Mutating a nanobody against a bacterial GntR family transcriptional regulator

Target sequence: MGAPISPSDIHSVLLTESNTIYNRLLSDITSGVLSSGDRLVTTQLAELYDSSINPVREALKQLEGEGFVTFQKNSGARVTQFEYATMRDVFELLQLLEPYFLQWFVDHYTDDQISRLRDIAKWMRQLDTSDFAGFRELDTAFHWHMYRNHYNKSAVQLWRQKKLVLQAMHANLAISKRRFVDAIDEHDEMLDLIASDQADAAIDALRQHIRCSGDYWQKVLAK

Starting nanobody, numbered sequentially along the chain: QVQLVESGGGLVQAGGSLRLSCAASGFFIFIYNLGWYRQAPGKQRELVAAIDFDDGTYYGDSVKGRFTISRGNAKNTVYLQMNSLSVEDTAVYYCARGFFGGNLINFESSADYWGQGTQVTVSS

Predicted starting complex, target first:
Amino acid sequence: MGAPISPSDIHSVLLTESNTIYNRLLSDITSGVLSSGDRLVTTQLAELYDSSINPVREALKQLEGEGFVTFQKNSGARVTQFEYATMRDVFELLQLLEPYFLQWFVDHYTDDQISRLRDIAKWMRQLDTSDFAGFRELDTAFHWHMYRNHYNKSAVQLWRQKKLVLQAMHANLAISKRRFVDAIDEHDEMLDLIASDQADAAIDALRQHIRCSGDYWQKVLAK
Amino acid sequence: QVQLVESGGGLVQAGGSLRLSCAASGFFIFIYNLGWYRQAPGKQRELVAAIDFDDGTYYGDSVKGRFTISRGNAKNTVYLQMNSLSVEDTAVYYCARGFFGGNLINFESSADYWGQGTQVTVSS
Repeated sequence: MGAPISPSDIHSVLLTESNTIYNRLLSDITSGVLSSGDRLVTTQLAELYDSSINPVREALKQLEGEGFVTFQKNSGARVTQFEYATMRDVFELLQLLEPYFLQWFVDHYTDDQISRLRDIAKWMRQLDTSDFAGFRELDTAFHWHMYRNHYNKSAVQLWRQKKLVLQAMHANLAISKRRFVDAIDEHDEMLDLIASDQADAAIDALRQHIRCSGDYWQKVLAK
Repeated sequence: QVQLVESGGGLVQAGGSLRLSCAASGFFIFIYNLGWYRQAPGKQRELVAAIDFDDGTYYGDSVKGRFTISRGNAKNTVYLQMNSLSVEDTAVYYCARGFFGGNLINFESSADYWGQGTQVTVSS
């Protein structure tokens, strides 16, 4: 004779304090709340995140292993200070990875996936041109939705990691109105080409989009 | 800044229904995974329901068939419809955002922002 199932039999998803802190730190770094080069003082972060010290230390070690945090002799942890060469290297990887993903997407997309991309593009068009954070978020989302279902999950995760590095690099930088509008137009053109099954043209548009973005940020950061 | 604000909690009699809302600001919900957690006194926080950007859903075994998660993209809001409530559903309910790139199976490990919670109390 079986007893009734009790609430204690519910499989609970355990949230460790360090996992929560890690996710907050990564989001704060990639959004620019914590800027490139900033000192990461463990006691201040513990207070900011309403946490004890040890989970913060564990999260910082994980972020160091992933390249978002560096520890320096006698000065503790800092958000990684990304160099120009890092940005160049990332854009070269994007030129290899993104066309590879896009070819597969054009061959396999569903109507629902195209509808989702149109929604994102519409929301990008509605942004105030001074909403740089919204721009970066929707730009990332547009590309993520084209690539996330690719069968090569290792390549997708590499792309995601490198995209997060780029977000951290320019999180607090302004985007010129011209680049802002041009990028949105580039997304709309690319989407129209994808939806009409013009794979070669869509890939060419994507390569140009990546080149324009790289050239723009190269000029901004070289100053 | 990212904010999640829960509402719709309150006191309800067993067998009743409530609809929770989670209003998001500072980000666009249609491109993230979002979830509802609950925490009863003295218990660990547990995942109740989650929804991905493609409207795929997950439900905890104890709420499956009684609760429904949905999203209203035009209002940037996620909802939890709770039916057939019992005393065991009494808890603080939290809305959470899944970090970009996570999936529903590992939603806990990707949650980056949390709301303040809304109390649901089910009386017998």

All structures and changes in binding described here are computed predictions, and none has been checked by measurement.

1. The mutation D112W, in CDR3 of the starting nanobody, is predicted to impair binding. D112 lies against target N23 and S27 and hydrogen bonds to S27, whereas the tryptophan rests on target R24. The nanobody shifts, and its A111 loses a backbone hydrogen bond to target N23. A small polar side chain seems to fit this helix better, and the starting design remains the current lead.

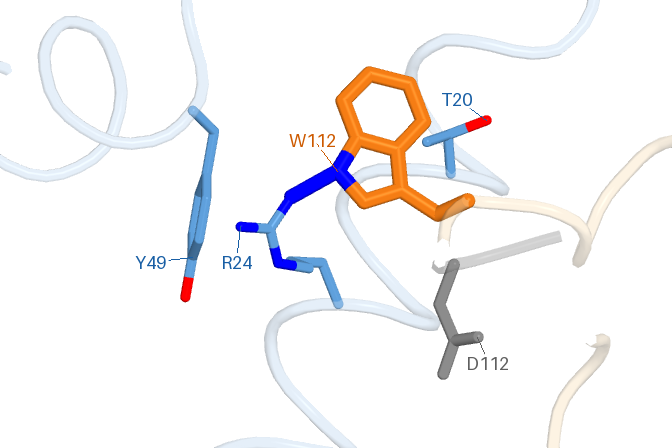
D112W near target T20, R24 and Y49, with the old binder overlaid on the new pose, the old side chain in gray, the new one in orange and target residues in blue. Throughout, dashed lines are the polar contacts of just the one model drawn; a bond that most other predictions lack is treated as absent in the text.

2. With I31L, in CDR1, the nanobody is predicted to bind far more weakly. I31 nestles against target E137, L138 and A141, but the leucine variant cannot be placed reliably on the target. The two side chains differ only in branching, which suggests that shape matters here. I31 stays.

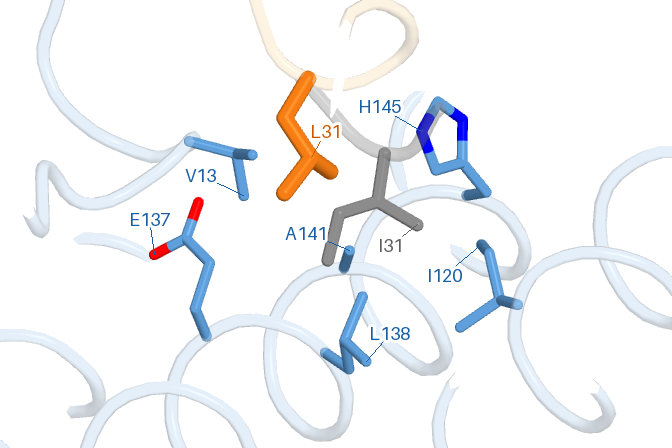
I31L with target E137, L138 and A141.

3. F28V, also in CDR1, gives a much poorer predicted binder. The phenylalanine covers target L127 and L138, and with valine no dependable binding arrangement emerges. Valine is probably too short to span this hydrophobic patch, so F28 is kept.

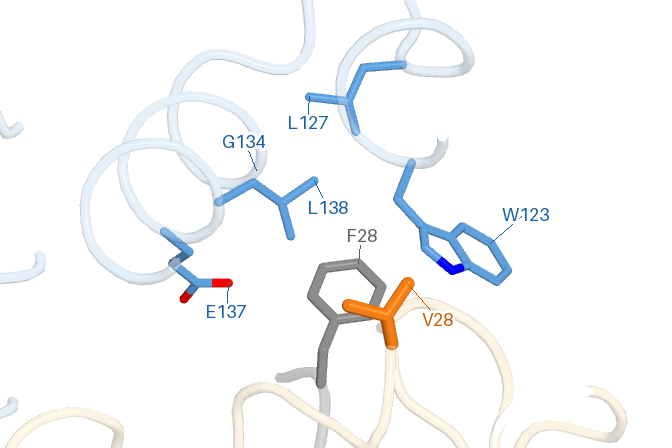
F28V beside target W123, L127 and L138.

4. S109M, in CDR3, leaves predicted binding about unchanged. Although the pose shifts, both residues make a backbone hydrogen bond to target N23. A main-chain contact plausibly depends little on the side chain. The current lead keeps serine.

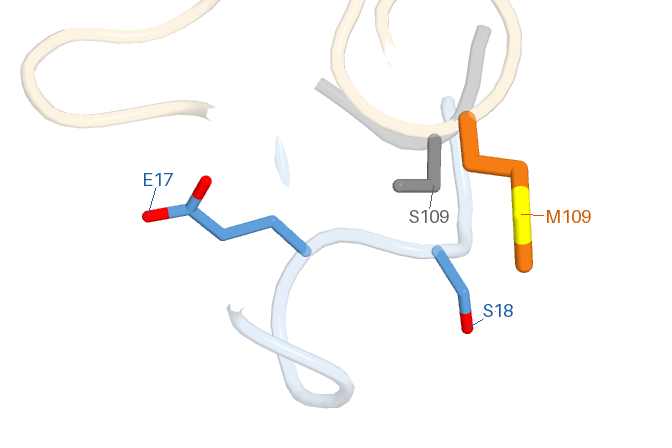
S109M near target E17 and S18, with the old binder overlaid on the new pose.

5. F100Y, in CDR3, is predicted to impair binding severely. F100 sits against target T140 and W144 and forms a backbone hydrogen bond to target R160; the variant's placement is uncertain. Tyrosine adds only a hydroxyl, which may crowd the site or be buried without a polar partner. The mutation is dropped.

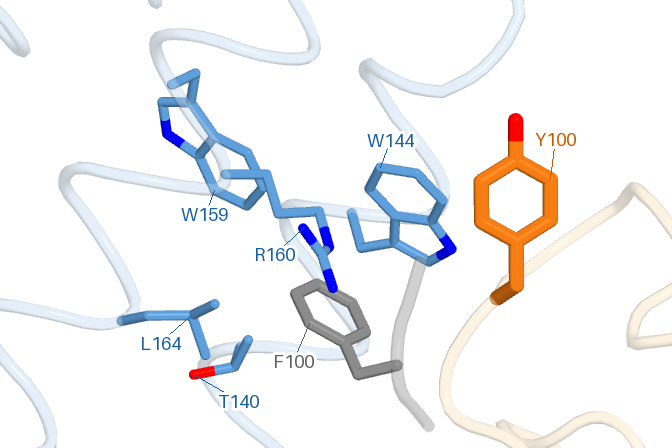
F100Y overlaid on the earlier pose, with target T140, W144, R160 and L164.

6. After Y32N, in CDR1, predicted binding is greatly reduced. Y32 both leans on target E137 and hydrogen bonds to it, while the asparagine variant yields no trustworthy complex. Asparagine can also donate a hydrogen bond, but it probably lacks the necessary reach and surface. Y32 stays.

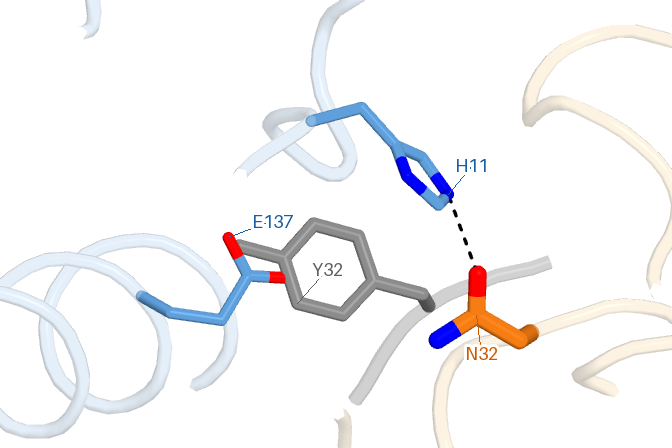
Y32N with target H11 and E137.

7. The CDR2 variant D54R is predicted to bind far worse. D54 forms a salt bridge with target R148, and the variant has no well-defined position on the target. Reversing the charge likely turns attraction into repulsion. The aspartate is retained.

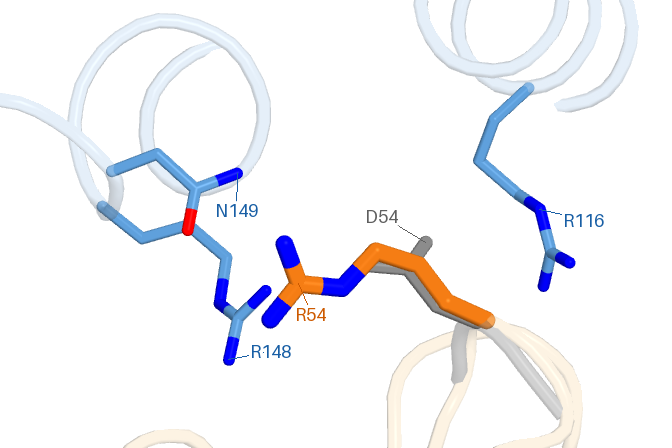
D54R overlaid on the earlier pose, with target R116, R148 and N149.

8. F53I, in CDR2, is predicted to improve binding. Isoleucine keeps the backbone hydrogen bond to target R116 and the packing against target R148, but gives up contact with target H145. As the pose shifts, nanobody F30 reaches target L138 and nanobody F99 leaves target L164. The smaller side chain may let the loops settle more favorably. This variant becomes the current lead.

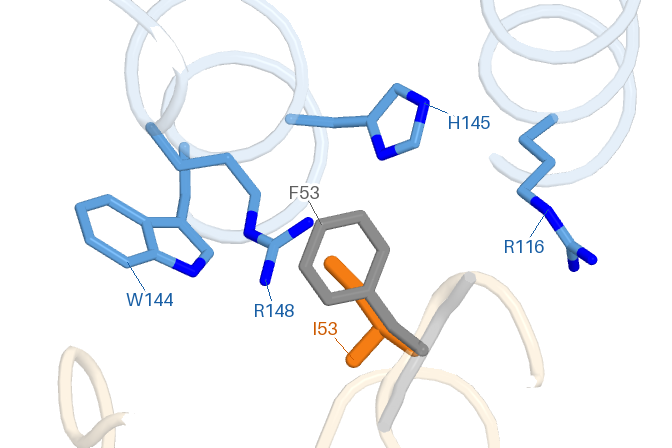
F53I among target R116, W144, H145 and R148.

9. D54Y, made on the new lead, sharply reduces predicted binding. Here D54 forms salt bridges with target R116 and R148, as well as a backbone hydrogen bond to R116. With tyrosine, the complex cannot be modelled with confidence. Like arginine in step 7, it removes the negative charge and adds bulk, so the site appears to favor a small acid. D54 stays.

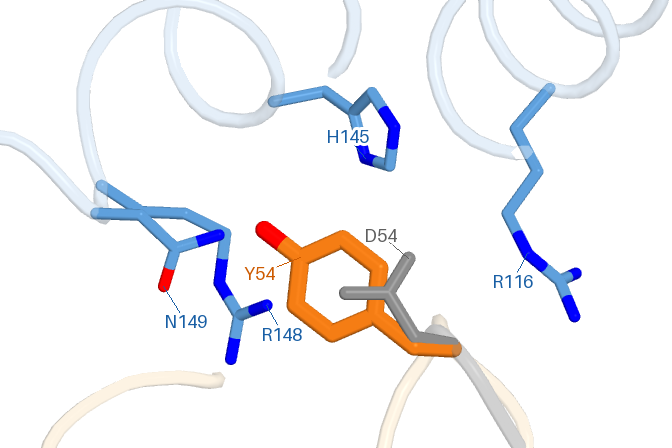
D54Y overlaid on the earlier pose, with target R116, H145 and R148.

10. Y32G, in CDR1, makes a far poorer predicted binder. Glycine removes the ring and hydroxyl that meet target E137, and no reliable pose is found. Together with step 6, this suggests that the tyrosine side chain is an anchor. It is kept.

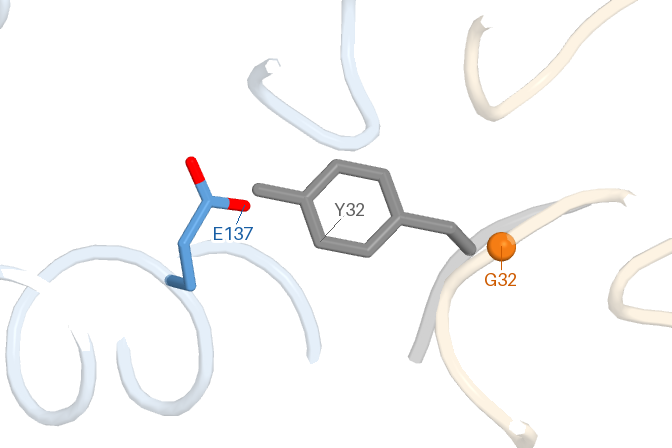
Y32G beside target E137.

11. F27Y, in CDR1, is predicted to impair binding greatly. F27 only grazes target E137, yet the variant cannot be positioned with any certainty. The contacts do not explain so large an effect, though the ring might help to shape the loop. The mutation is discarded.

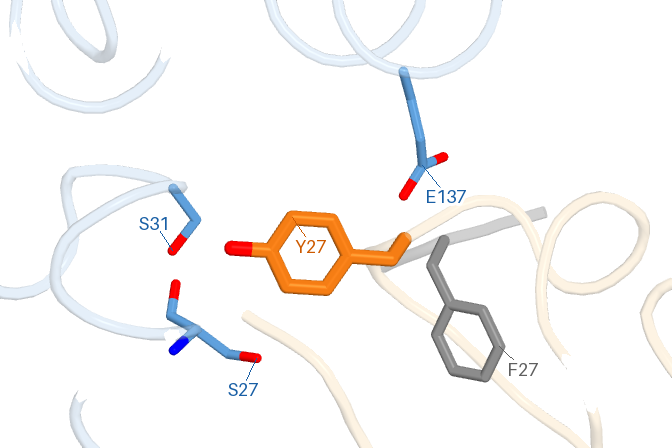
F27Y overlaid on the earlier pose, with target S27, S31 and E137.

12. With F99L, in CDR3, the nanobody is predicted to bind more tightly. In the current lead, F99 touches target N23 and R160; leucine touches target N23 and L26, while nanobody F100 loses contact with target W159. A compact aliphatic side chain may fit this helix better than a ring. F99L joins F53I in the current lead.

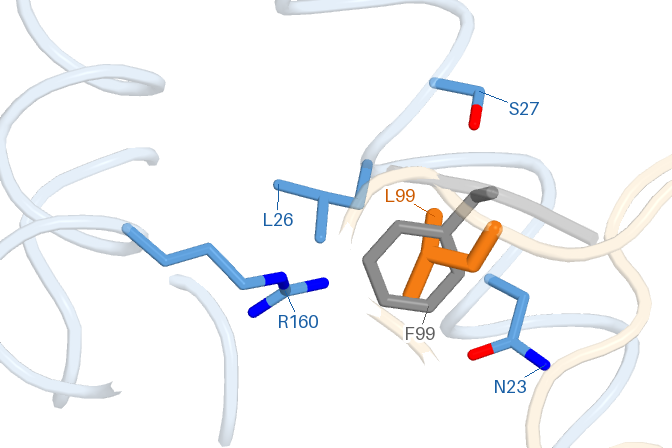
F99L with target N23, L26, S27 and R160.

13. G101Y, in CDR3, makes little difference to predicted binding. Glycine only skims the target, whereas tyrosine lies against target W144 and R160. Nanobody F100 trades its backbone hydrogen bond to target R160 for one to W144, and nanobody Y113 gains a hydrogen bond to target R24. However, packing against target L26 and S27 is reduced, and nanobody R71 approaches the like-charged target R116. Gains and losses seem to cancel, and G101 stays.

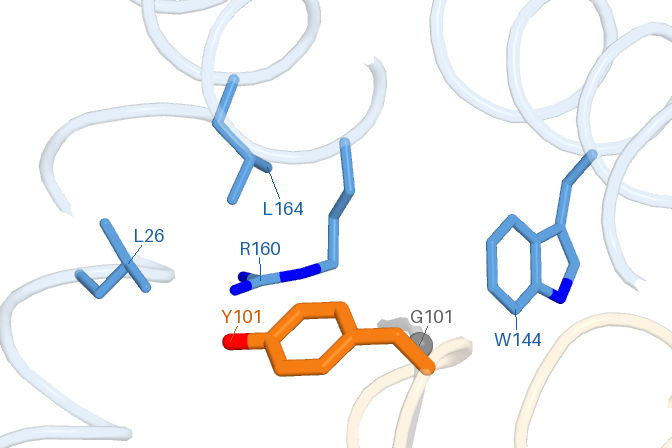
G101Y with target L26, W144, R160 and L164.

14. I29V, in CDR1, gives a better predicted binder. Neither side chain makes a lasting contact with the target, although nanobody D54 regains the backbone hydrogen bond to target R116 seen in an earlier lead. Direct contacts do not explain the result, so any effect is presumably indirect, perhaps through loop shape. I29V is carried forward.

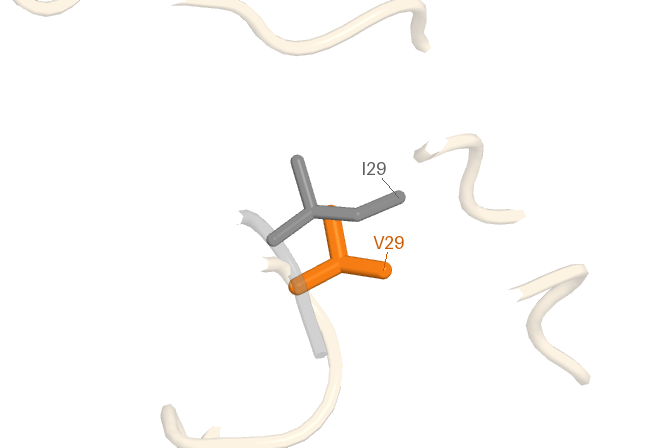
I29V, with no target residue near enough to be drawn.

15. Predicted binding is essentially unchanged by S110R, in CDR3. Serine just brushes target N23, while arginine brings a positive charge near target R160. Solvent exposure or side-chain flexibility may soften the repulsion. The current lead keeps S110.

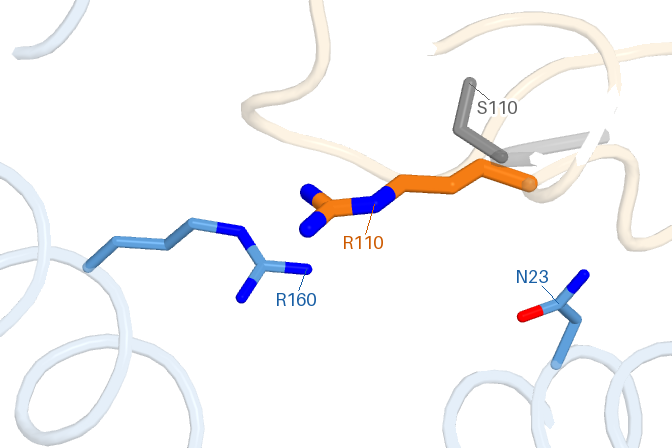
S110R near target N23 and R160.

16. The CDR3 variant L99I is predicted to bind about as well as the current lead. Isoleucine maintains contact with target N23 but not L26. The gain in step 12 may therefore owe more to replacing the ring than to touching L26. L99 is retained.

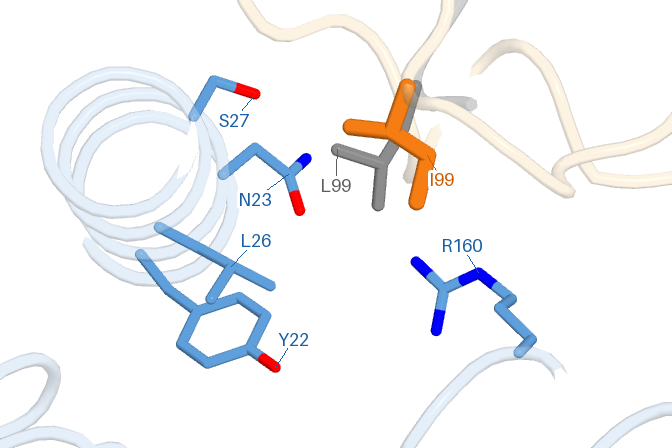
L99I with target Y22, N23, L26, S27 and R160.

17. A111V, in CDR3, has no clear effect on predicted binding. The backbone hydrogen bond to target N23 persists, although nanobody F100 no longer rests against target R160. As at position 109, a backbone contact seems to tolerate a larger side chain. The mutation is not adopted.

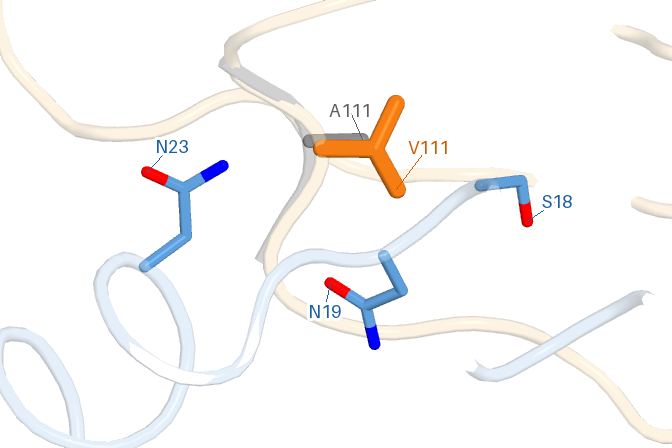
A111V near target S18, N19 and N23.

The best design overall carries I29V, F53I and F99L. It is predicted to bind far more tightly than the starting nanobody, and its interface is modelled with confidence.

Final sequence: QVQLVESGGGLVQAGGSLRLSCAASGFFVFIYNLGWYRQAPGKQRELVAAIDIDDGTYYGDSVKGRFTISRGNAKNTVYLQMNSLSVEDTAVYYCARGLFGGNLINFESSADYWGQGTQVTVSS

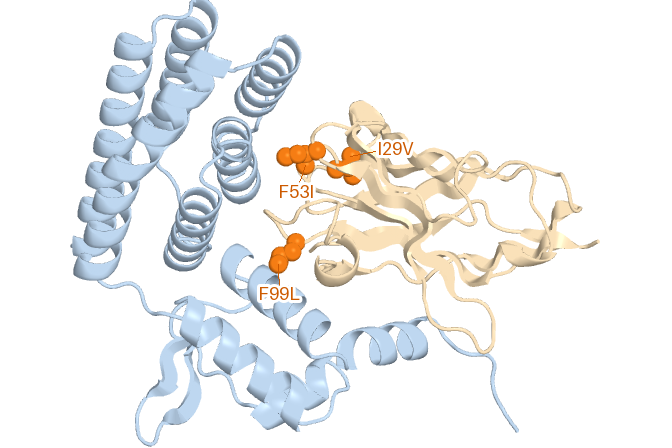
The final complex, with the target in pale blue, the nanobody in pale orange and the side chains changed by I29V, F53I and F99L as orange spheres.

Against this target, the predictions favor closely fitted hydrophobic side chains supported by specific polar contacts. In CDR1, they favor phenylalanine at 28 against target W123 and L138, isoleucine at 31 against target L138 and A141, and tyrosine at 32 reaching target E137. In CDR2, they favor aspartate at 54, facing target R116 and R148. In CDR3, they favor phenylalanine at 100 against target T140 and W144, and a small polar residue such as aspartate at 112, hydrogen bonded to target S27. Nanobody F30, R45, D55 and Y113 also contact the target, but their preferences are untested.

Aliphatic side chains are favored over phenylalanine at nanobody positions 53 (isoleucine) and 99 (leucine or isoleucine), and valine is favored over isoleucine at 29. Positions 101, 109, 110 and 111 accept the larger residues tried, without predicted gain. The changes to avoid are shrinking F28 or Y32, replacing D54 with a bulky neutral or positive residue, and placing tryptophan at 112. Even conservative mutations need care, since moving the branch of I31 or adding a hydroxyl to F27 or F100 is predicted to impair binding severely.